# Side-chain swaps in a nanobody against a Streptomyces phosphopantetheine-binding protein

The target is a phosphopantetheine-binding protein from an unclassified Streptomyces, possibly a single domain of it.

Target sequence: MSETLSRGPKAGSTEEVQQLTLEWVAELLEDPQAGPDDNFLDLGGHSMLALQLSQRAKDRFGAEYDIKVLFEGSIAEAGADLAARTTIS

Starting nanobody (numbered sequentially along the chain, like the target): QVQLQESGGGLVQAGGSLRLSCAASGNLSGLIESGWYRQAPGKEREFVASISRSGRTNYADSVKGRFTISRDNAKNTVYLQMNSLKPEDTAVYYCAVFALDPEDPSKLLPYWGQGTQVTVSS

Structure prediction before any mutation:
């Protein structure tokens, strides 16, 4: 009797979070070839786009990306890290 | 906290050049990216150029080949060299720094300067 899905974000499975992360990166960078092993900055990302990406994640999952992981790792790693933070409950 | 001060704006004829500077002070230990944005009257602020901590640069398509972002780490200063200026480059130019939040290093915080006017006359 606790959560109001109409007002809050939803937890997602690791696969769902990783897939949505990849889709959002591809959309924001206008790069449909973006893949899970690519790095956000290498694809042409920058900090304002990272903030937009995190806002999407906050709206959908209730958590934001760890920016160090997003900038230093792969898109798949960023998604997996976000998923771990949304499934701690 | 990070404080930013832009300088170098002014009035220039089309085809001319200007160099903008952005001096940063305060706690810069979490700095991960610096950049330049601009806002023309009646328009939203738009991306111009960025430089990451590792030195990777990115540019808006409208300025590629004409503008160069660079950094002097000893002075904590970021520059925007603007060549071949056009009237459509007229805007207030804002320096931005993006730094990790010291209370939550997973989060990115934006800091903005006050802006410097660039006016390009035809």
């Amino acid at each position: 009797m606790s959560e109001t899905l109409s007002r809050g974000p939803k937890a997602g499975s690791t696969e769902e979070v990783q897939q949505l992360t990849l889709e959002w990166v591809a959309e924001l960078l206008e790069d449909p070839q973006a893949g899970p092993d690519d790095n956000f900055l290498d694809l042409g990302g920058h900090s304002m786009l990272a903030l937009q990406l995190s806002q999407r994640a906050k709206d959908r999952f209730g958590a934001e990306y760890d920016i160090k992981v997003l900038f230093e790792g792969s898109i798949a790693e960023a998604g997996a890290d976000l998923a771990a933070r949304t499934t701690i409950s | 906290q990070v404080q930013l001060q832009e300088s170098g704006g002014g009035l220039v004829q089309a085809g001319g050049s200007l160099r903008l500077s952005c001096a940063a002070s305060g706690n810069l230990s979490g700095l991960i990216e610096s950049g330049w944005y601009r806002q023309a009257p009646g328009k939203e602020r738009e991306f111009v150029a960025s430089i990451s901590r590792s030195g990777r640069t990115n540019y808006a398509d409208s300025v590629k080949g004409r503008f160069t972002i660079s950094r002097d780490n000893a002075k904590n200063t970021v520059y925007l060299q603007m060549n071949s200026l056009k009237p459509e480059d007229t805007a207030v130019y804002y320096c931005a720094v993006f730094a990790l939040d010291p209370e939550d290093p997973s989060k990115l915080l934006p800091y903005w300067g006050q802006g410097t006017q660039v006016t390009v006359s035809s």

Every structure and outcome here is a computed prediction, and none comes from a binding measurement.

## Step 1: E33K and R56K

With E33K in CDR1 and R56K in CDR2, the nanobody is predicted to bind far worse than the starting design. Binder E33 originally rests against target H46 and S47 and hydrogen-bonds to both the side chain and backbone of S47. Binder R56 lies against target L41 and D42, forming a salt bridge with the latter.

The variant has no reliable docked arrangement, so its contacts cannot be read. Lysine at 33 reverses the charge and cannot accept hydrogen bonds, a plausible source of trouble, but the two swaps cannot be separated here. The starting design remains the running best.

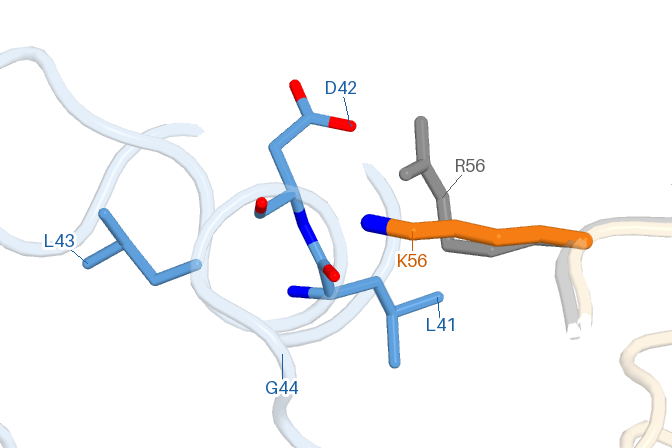
R56K, with the variant laid onto the earlier design's pose, near target L41, D42, L43 and G44; the old side chain is gray, the new one orange and the target's residues blue. The close-ups each come from a single predicted structure, whose polar contacts are dashed; only those that persist from model to model count as bonds in the text.

## Step 2: S106G

The CDR3 swap S106G leaves predicted binding about the same. Binder S106 touches target D66 and makes a backbone-to-backbone hydrogen bond with target I67. Glycine gives up the D66 contact but keeps the bond, which needs no side chain. Elsewhere, framework W112 of the binder comes against target M48. The serine side chain appears to contribute little, and the swap is not kept.

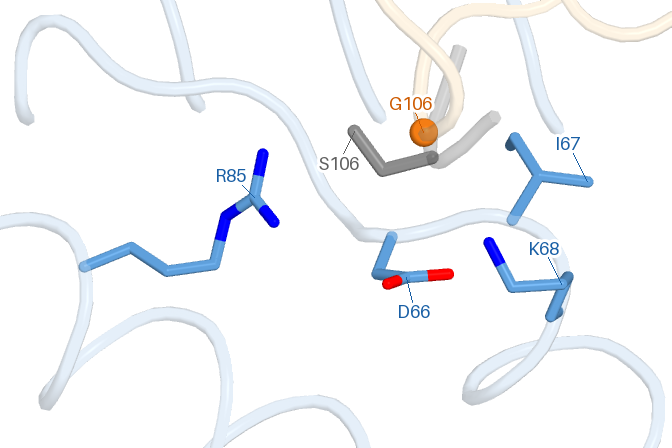
S106G beside target D66, I67, K68 and R85.

## Step 3: L108M

L108M, also in CDR3, is predicted to bind about as well as the running best. Binder L108 sits against target S47, L51 and I67, a largely nonpolar patch on the helices. Methionine, similarly hydrophobic but longer and more flexible, keeps these contacts and also reaches target F71. Meanwhile binder L100 loses touch with target I67 and K68, so the gain and the loss may cancel. Leucine stays.

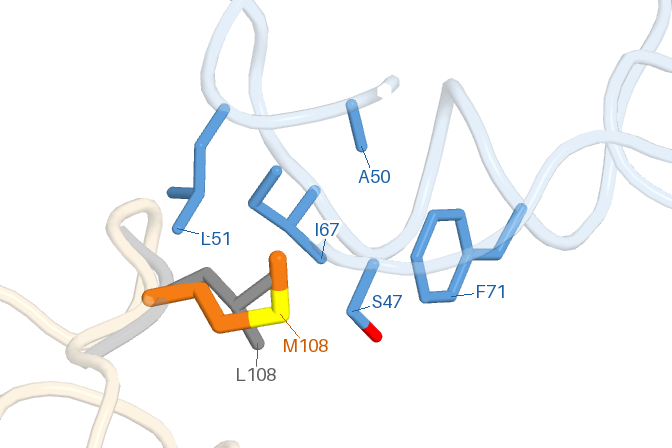
L108M among target S47, A50, L51, I67 and F71.

## Step 4: R53S

The design with R53S in CDR2 is predicted to bind better. Binder R53 only grazes target E72, and serine makes no lasting contact with the target, so no new interaction explains the gain. One possibility is that a long, flexible arginine at the rim costs more to accommodate than its fleeting approach to an acid repays. R53S joins the running best.

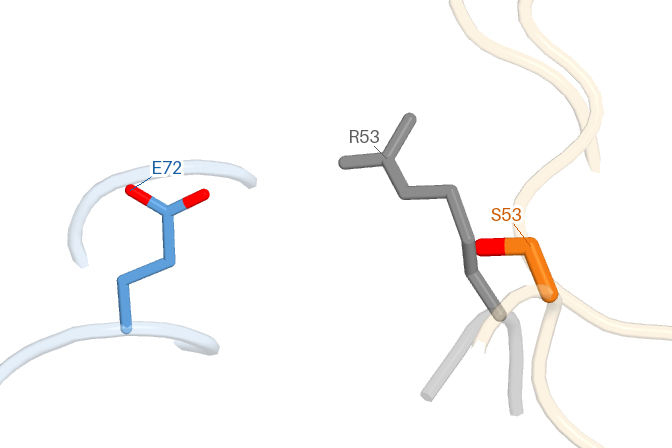
R53S near target E72.

## Step 5: K107I

Swapping in K107I in CDR3 gives a design predicted to bind worse than the running best. Binder K107 brushes target E64 and I67, whereas isoleucine holds no steady contact. The lysine contacts are so faint that their loss is a weak explanation. Isoleucine branches close to the backbone and restricts its angles, which may suit this stretch of the loop poorly. The swap is dropped.

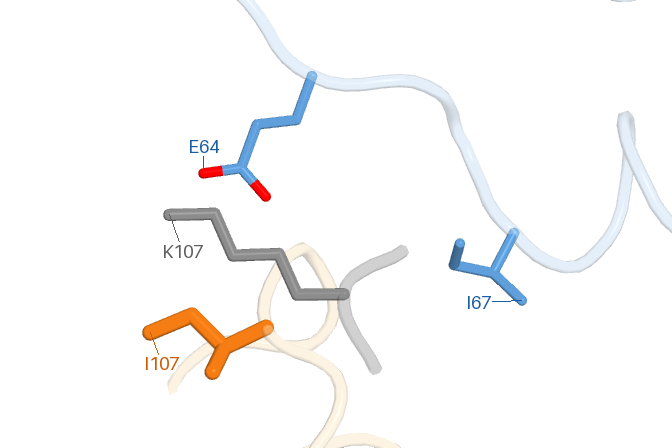
K107I near target E64 and I67.

## Step 6: E33T

With E33T in CDR1, the nanobody is predicted to bind far worse. Threonine still hydrogen-bonds to target S47 and now touches target F71. However, it lacks the glutamate's bond to the S47 backbone and its close fit against H46 and S47. Binder N58 also loses a hydrogen bond to the backbone of target G44.

Target S47 lies at the start of a helix, where exposed backbone NH groups tend to favor a negatively charged partner. A short, neutral hydroxyl probably cannot replace the carboxylate there. E33 is retained.

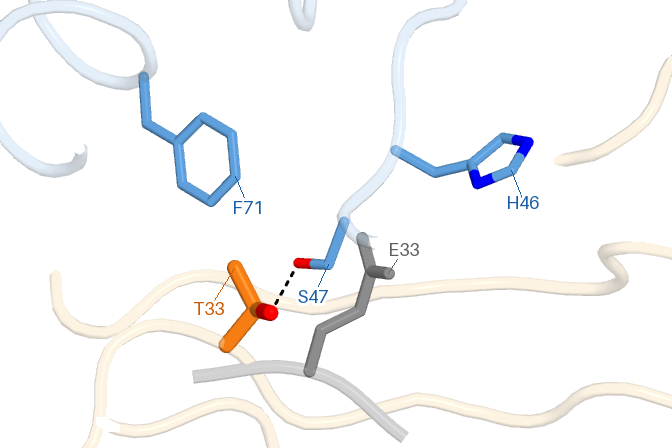
E33T beside target H46, S47 and F71.

## Step 7: S50P and L108Y

Together, S50P in CDR2 and L108Y in CDR3 are predicted to bind far worse than the running best. Beforehand, binder S50 makes only glancing contact with target H46, and binder L108 covers target S47, L51 and I67. Afterwards, the complex cannot be modelled with confidence.

Proline could distort the strand leading into CDR2, and a rigid tyrosine ring could crowd a site that accepts leucine or methionine. Either or both may be responsible, and neither is carried forward.

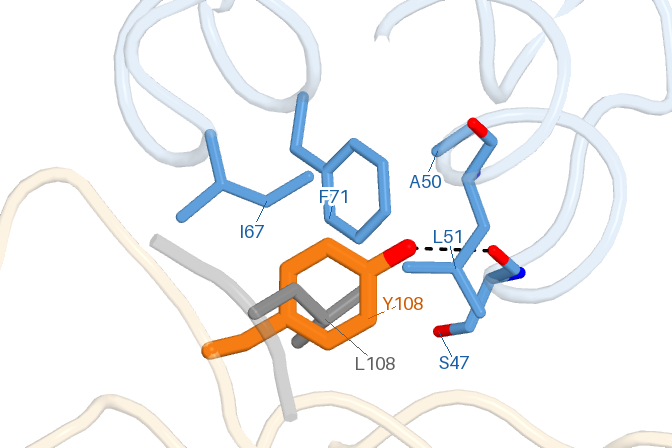
L108Y among target S47, A50, L51, I67 and F71.

## Step 8: R56K

On its own, R56K in CDR2 is predicted to bind worse. Lysine lies against target L41 and forms a salt bridge with target D42, just as arginine does, so the contacts do not explain the drop. Keeping the positive charge is evidently not enough.

The loss is smaller than in step 1. That suggests E33K adds damage there, although the two variants also differ at binder position 53. R56 stays.

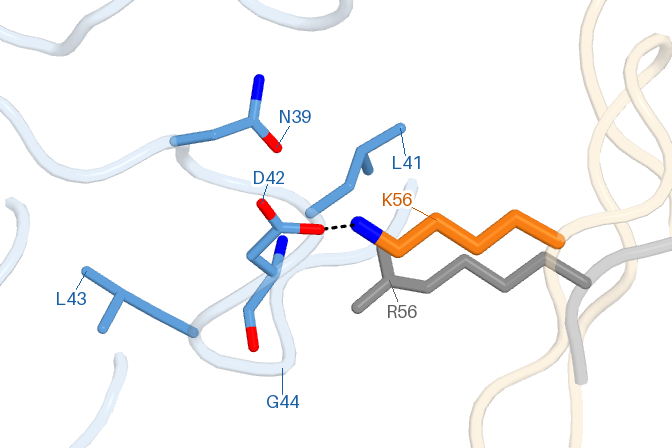
R56K beside target N39, L41, D42, L43 and G44.

## Step 9: K107G

K107G in CDR3 yields a design predicted to bind better. Glycine gives up the lysine's faint contacts with target E64 and I67, and the interface shifts around it. Binder R56 gains a hydrogen bond to the backbone of target F71, and binder N58 trades its bond to the backbone of G44 for one to that of L41. On the debit side, binder F98 leaves target L51, binder S106 leaves target D66, and binder D104 comes near the like-charged target E64.

Isoleucine removes the same lysine with the opposite outcome, so shedding the charge cannot be the whole reason. More likely, glycine's backbone freedom lets CDR3 settle in a way that isoleucine hinders. The running best now carries R53S and K107G.

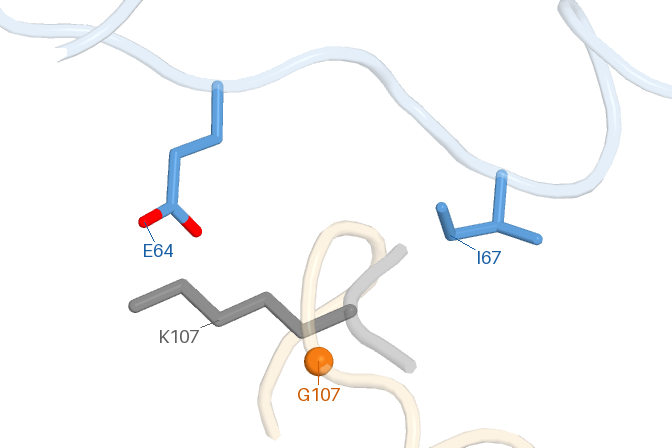
K107G near target E64 and I67.

## Step 10: R56L

The CDR2 variant R56L is predicted to bind worse than the running best. Leucine keeps the nonpolar contact with target L41 but can form neither the salt bridge to D42 nor the hydrogen bond to the F71 backbone. A purely hydrophobic side chain may be a poor match for a spot bordered by acids and backbone polar groups. The swap is set aside.

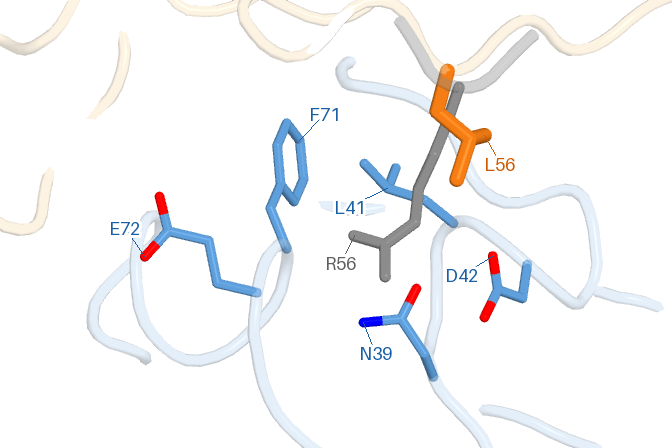
R56L among target N39, L41, D42, F71 and E72.

## Step 11: A99R and L109V

With A99R and L109V, both in CDR3, the nanobody is predicted to bind better. Neither position holds a steady contact with the target before or after. Nearby, binder P105 comes against target D66, and binder D104 is no longer close to target E64, which removes a likely repulsion.

The benefit thus seems indirect, perhaps through the shape of the loop or a more positive charge toward an acidic target. It cannot be assigned to either swap alone. Both enter the running best, alongside R53S and K107G.

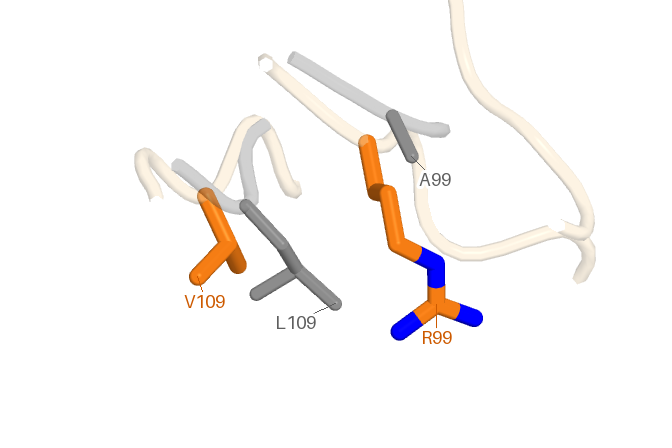
A99R and L109V, with no target residue close enough to be drawn.

## Step 12: F98P

F98P, at the base of CDR3, is predicted to bind far worse. Binder F98 lays its ring against target S47 and M48, and with proline there the model finds no dependable binding position. Proline removes the broad aromatic surface, lacks a backbone NH and constrains the chain, so both the contact and the footing of the loop may suffer. F98 is kept.

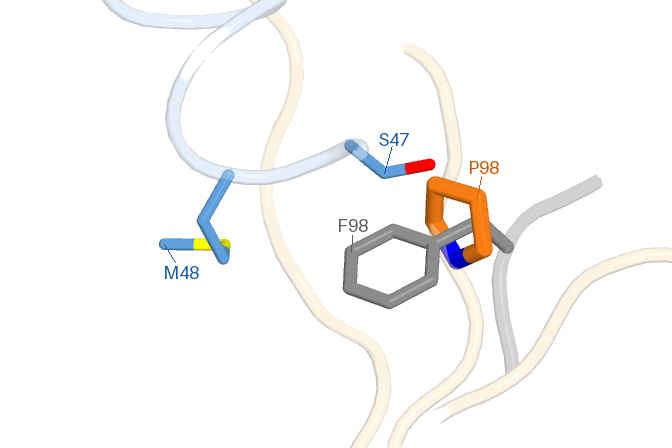
F98P, with the variant laid onto the earlier design's pose, beside target S47 and M48.

## Step 13: F98S and L100H

The CDR3 pair F98S and L100H gives a design predicted to bind far worse than the running best. Serine at 98 hydrogen-bonds to target S47 but loses the phenylalanine's snug contact with S47 and M48. Histidine at 100 still touches target K68 but, unlike leucine, not I67. Binder I32 moves against target I67 and K68, and binder R56 against D42, without making up the difference.

Both swaps put polar groups where hydrophobic ones covered nonpolar target surface, which is the likely cost. Their individual shares are unknown, and both are discarded.

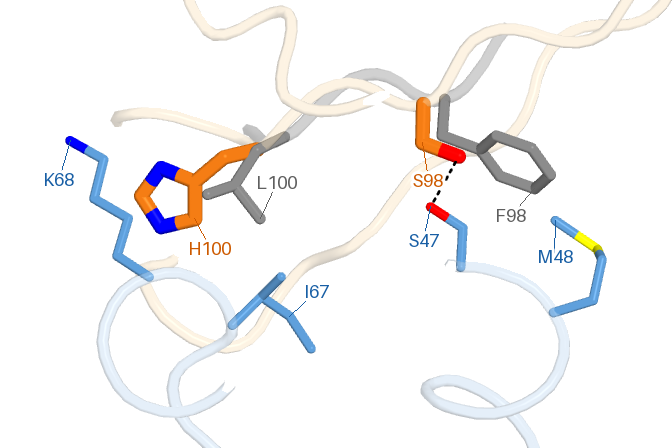
F98S and L100H beside target S47, M48, I67 and K68.

## Step 14: R56T

Predicted binding is essentially unchanged by R56T in CDR2. In the running best, binder R56 touches target L41, forms salt bridges with D42 and E72, and hydrogen-bonds to the F71 backbone. Threonine retains only the L41 contact.

Those polar interactions therefore appear dispensable in this design, perhaps because exposed salt bridges barely repay the water they displace. Leucine keeps the same contact in step 10 yet fares worse. Threonine's smaller size and hydroxyl may matter, as may the CDR3 swaps made in between. The running best keeps R56.

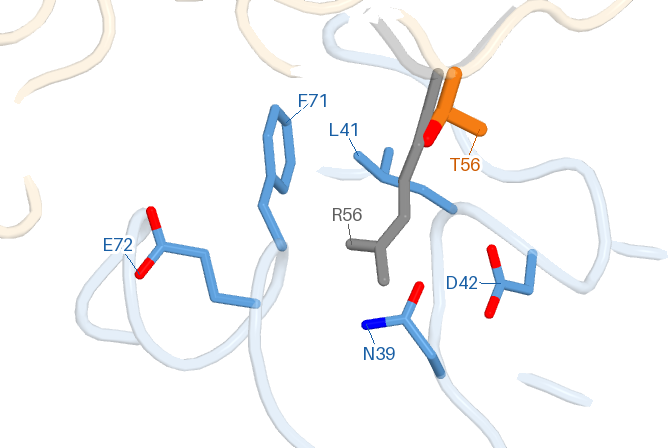
R56T among target N39, L41, D42, F71 and E72.

## Step 15: R56H

R56H is likewise predicted to bind about the same as the running best. Histidine stays against target L41 and hydrogen-bonds to D42, replacing the arginine's salt bridges and its bond to the F71 backbone. This again suggests that binder position 56 does not need a full positive charge. Every residue tried here touches L41, so that contact cannot account for their differing outcomes. The swap is not adopted.

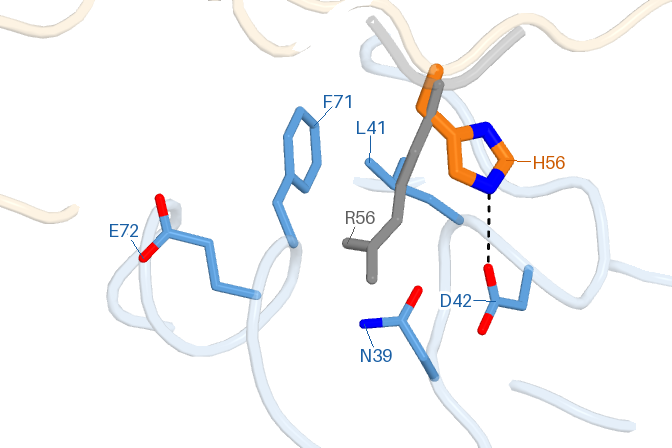
R56H among target N39, L41, D42, F71 and E72.

## Step 16: E33Y

With E33Y in CDR1, the design is predicted to bind far worse. Tyrosine rests against target H46, S47 and F71 but makes none of the glutamate's hydrogen bonds to S47. Binder Y37 gains contact with target H46, and binder R56 a hydrogen bond to N39. At the same time, binder N58 loses its bond to the G45 backbone and binder L108 parts from S47.

The bulky ring seems to displace its neighbors while leaving S47 without its partner. As with threonine, touching F71 does not compensate for the missing carboxylate. E33 stays.

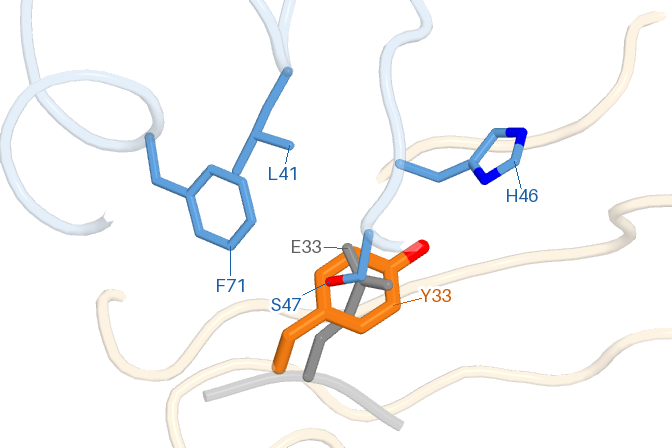
E33Y beside target L41, H46, S47 and F71.

## The final design

The overall best is the design from step 11, carrying R53S, A99R, K107G and L109V. It is predicted to bind far better than the starting nanobody, and its interface is modelled with confidence.

Final sequence: QVQLQESGGGLVQAGGSLRLSCAASGNLSGLIESGWYRQAPGKEREFVASISSSGRTNYADSVKGRFTISRDNAKNTVYLQMNSLKPEDTAVYYCAVFRLDPEDPSGLVPYWGQGTQVTVSS

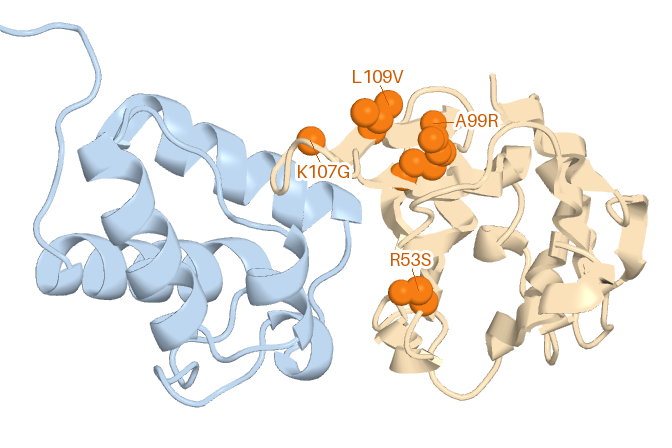
The whole final complex, with the target pale blue, the binder pale orange and the side chains that differ from the start as orange spheres.

## What this target wants from a binder

Above all, the predictions favor glutamate at binder position 33, set against target H46 and bonded to the side chain and backbone of S47. Every variant that replaces it is predicted to bind far worse.

Around this anchor, the models favor hydrophobic cover. Binder F98 meets target S47 and M48, L100 meets I67 and K68, and L108 meets S47, L51 and I67, with methionine tolerated at 108. Proline at 98, the polar pair at 98 and 100, and S50P combined with L108Y are best avoided.

Other modelled contacts are never varied directly. Binder I32 meets target F71, Y37 and W112 meet M48, F47 meets H46, and P110 meets L51. Binder N58 bonds to the backbone of target L41 and G45, and the P105 backbone bonds to that of I67.

Binder position 56, beside target L41 and D42, accepts arginine, threonine or histidine in the final design, while lysine and leucine are disfavored in earlier ones. The predicted gains all come from positions with little or no target contact: serine at 53, glycine rather than isoleucine or lysine at 107, and R99 together with V109. The predictions thus favor preserving the glutamate and its hydrophobic surroundings while adjusting the loop residues around them.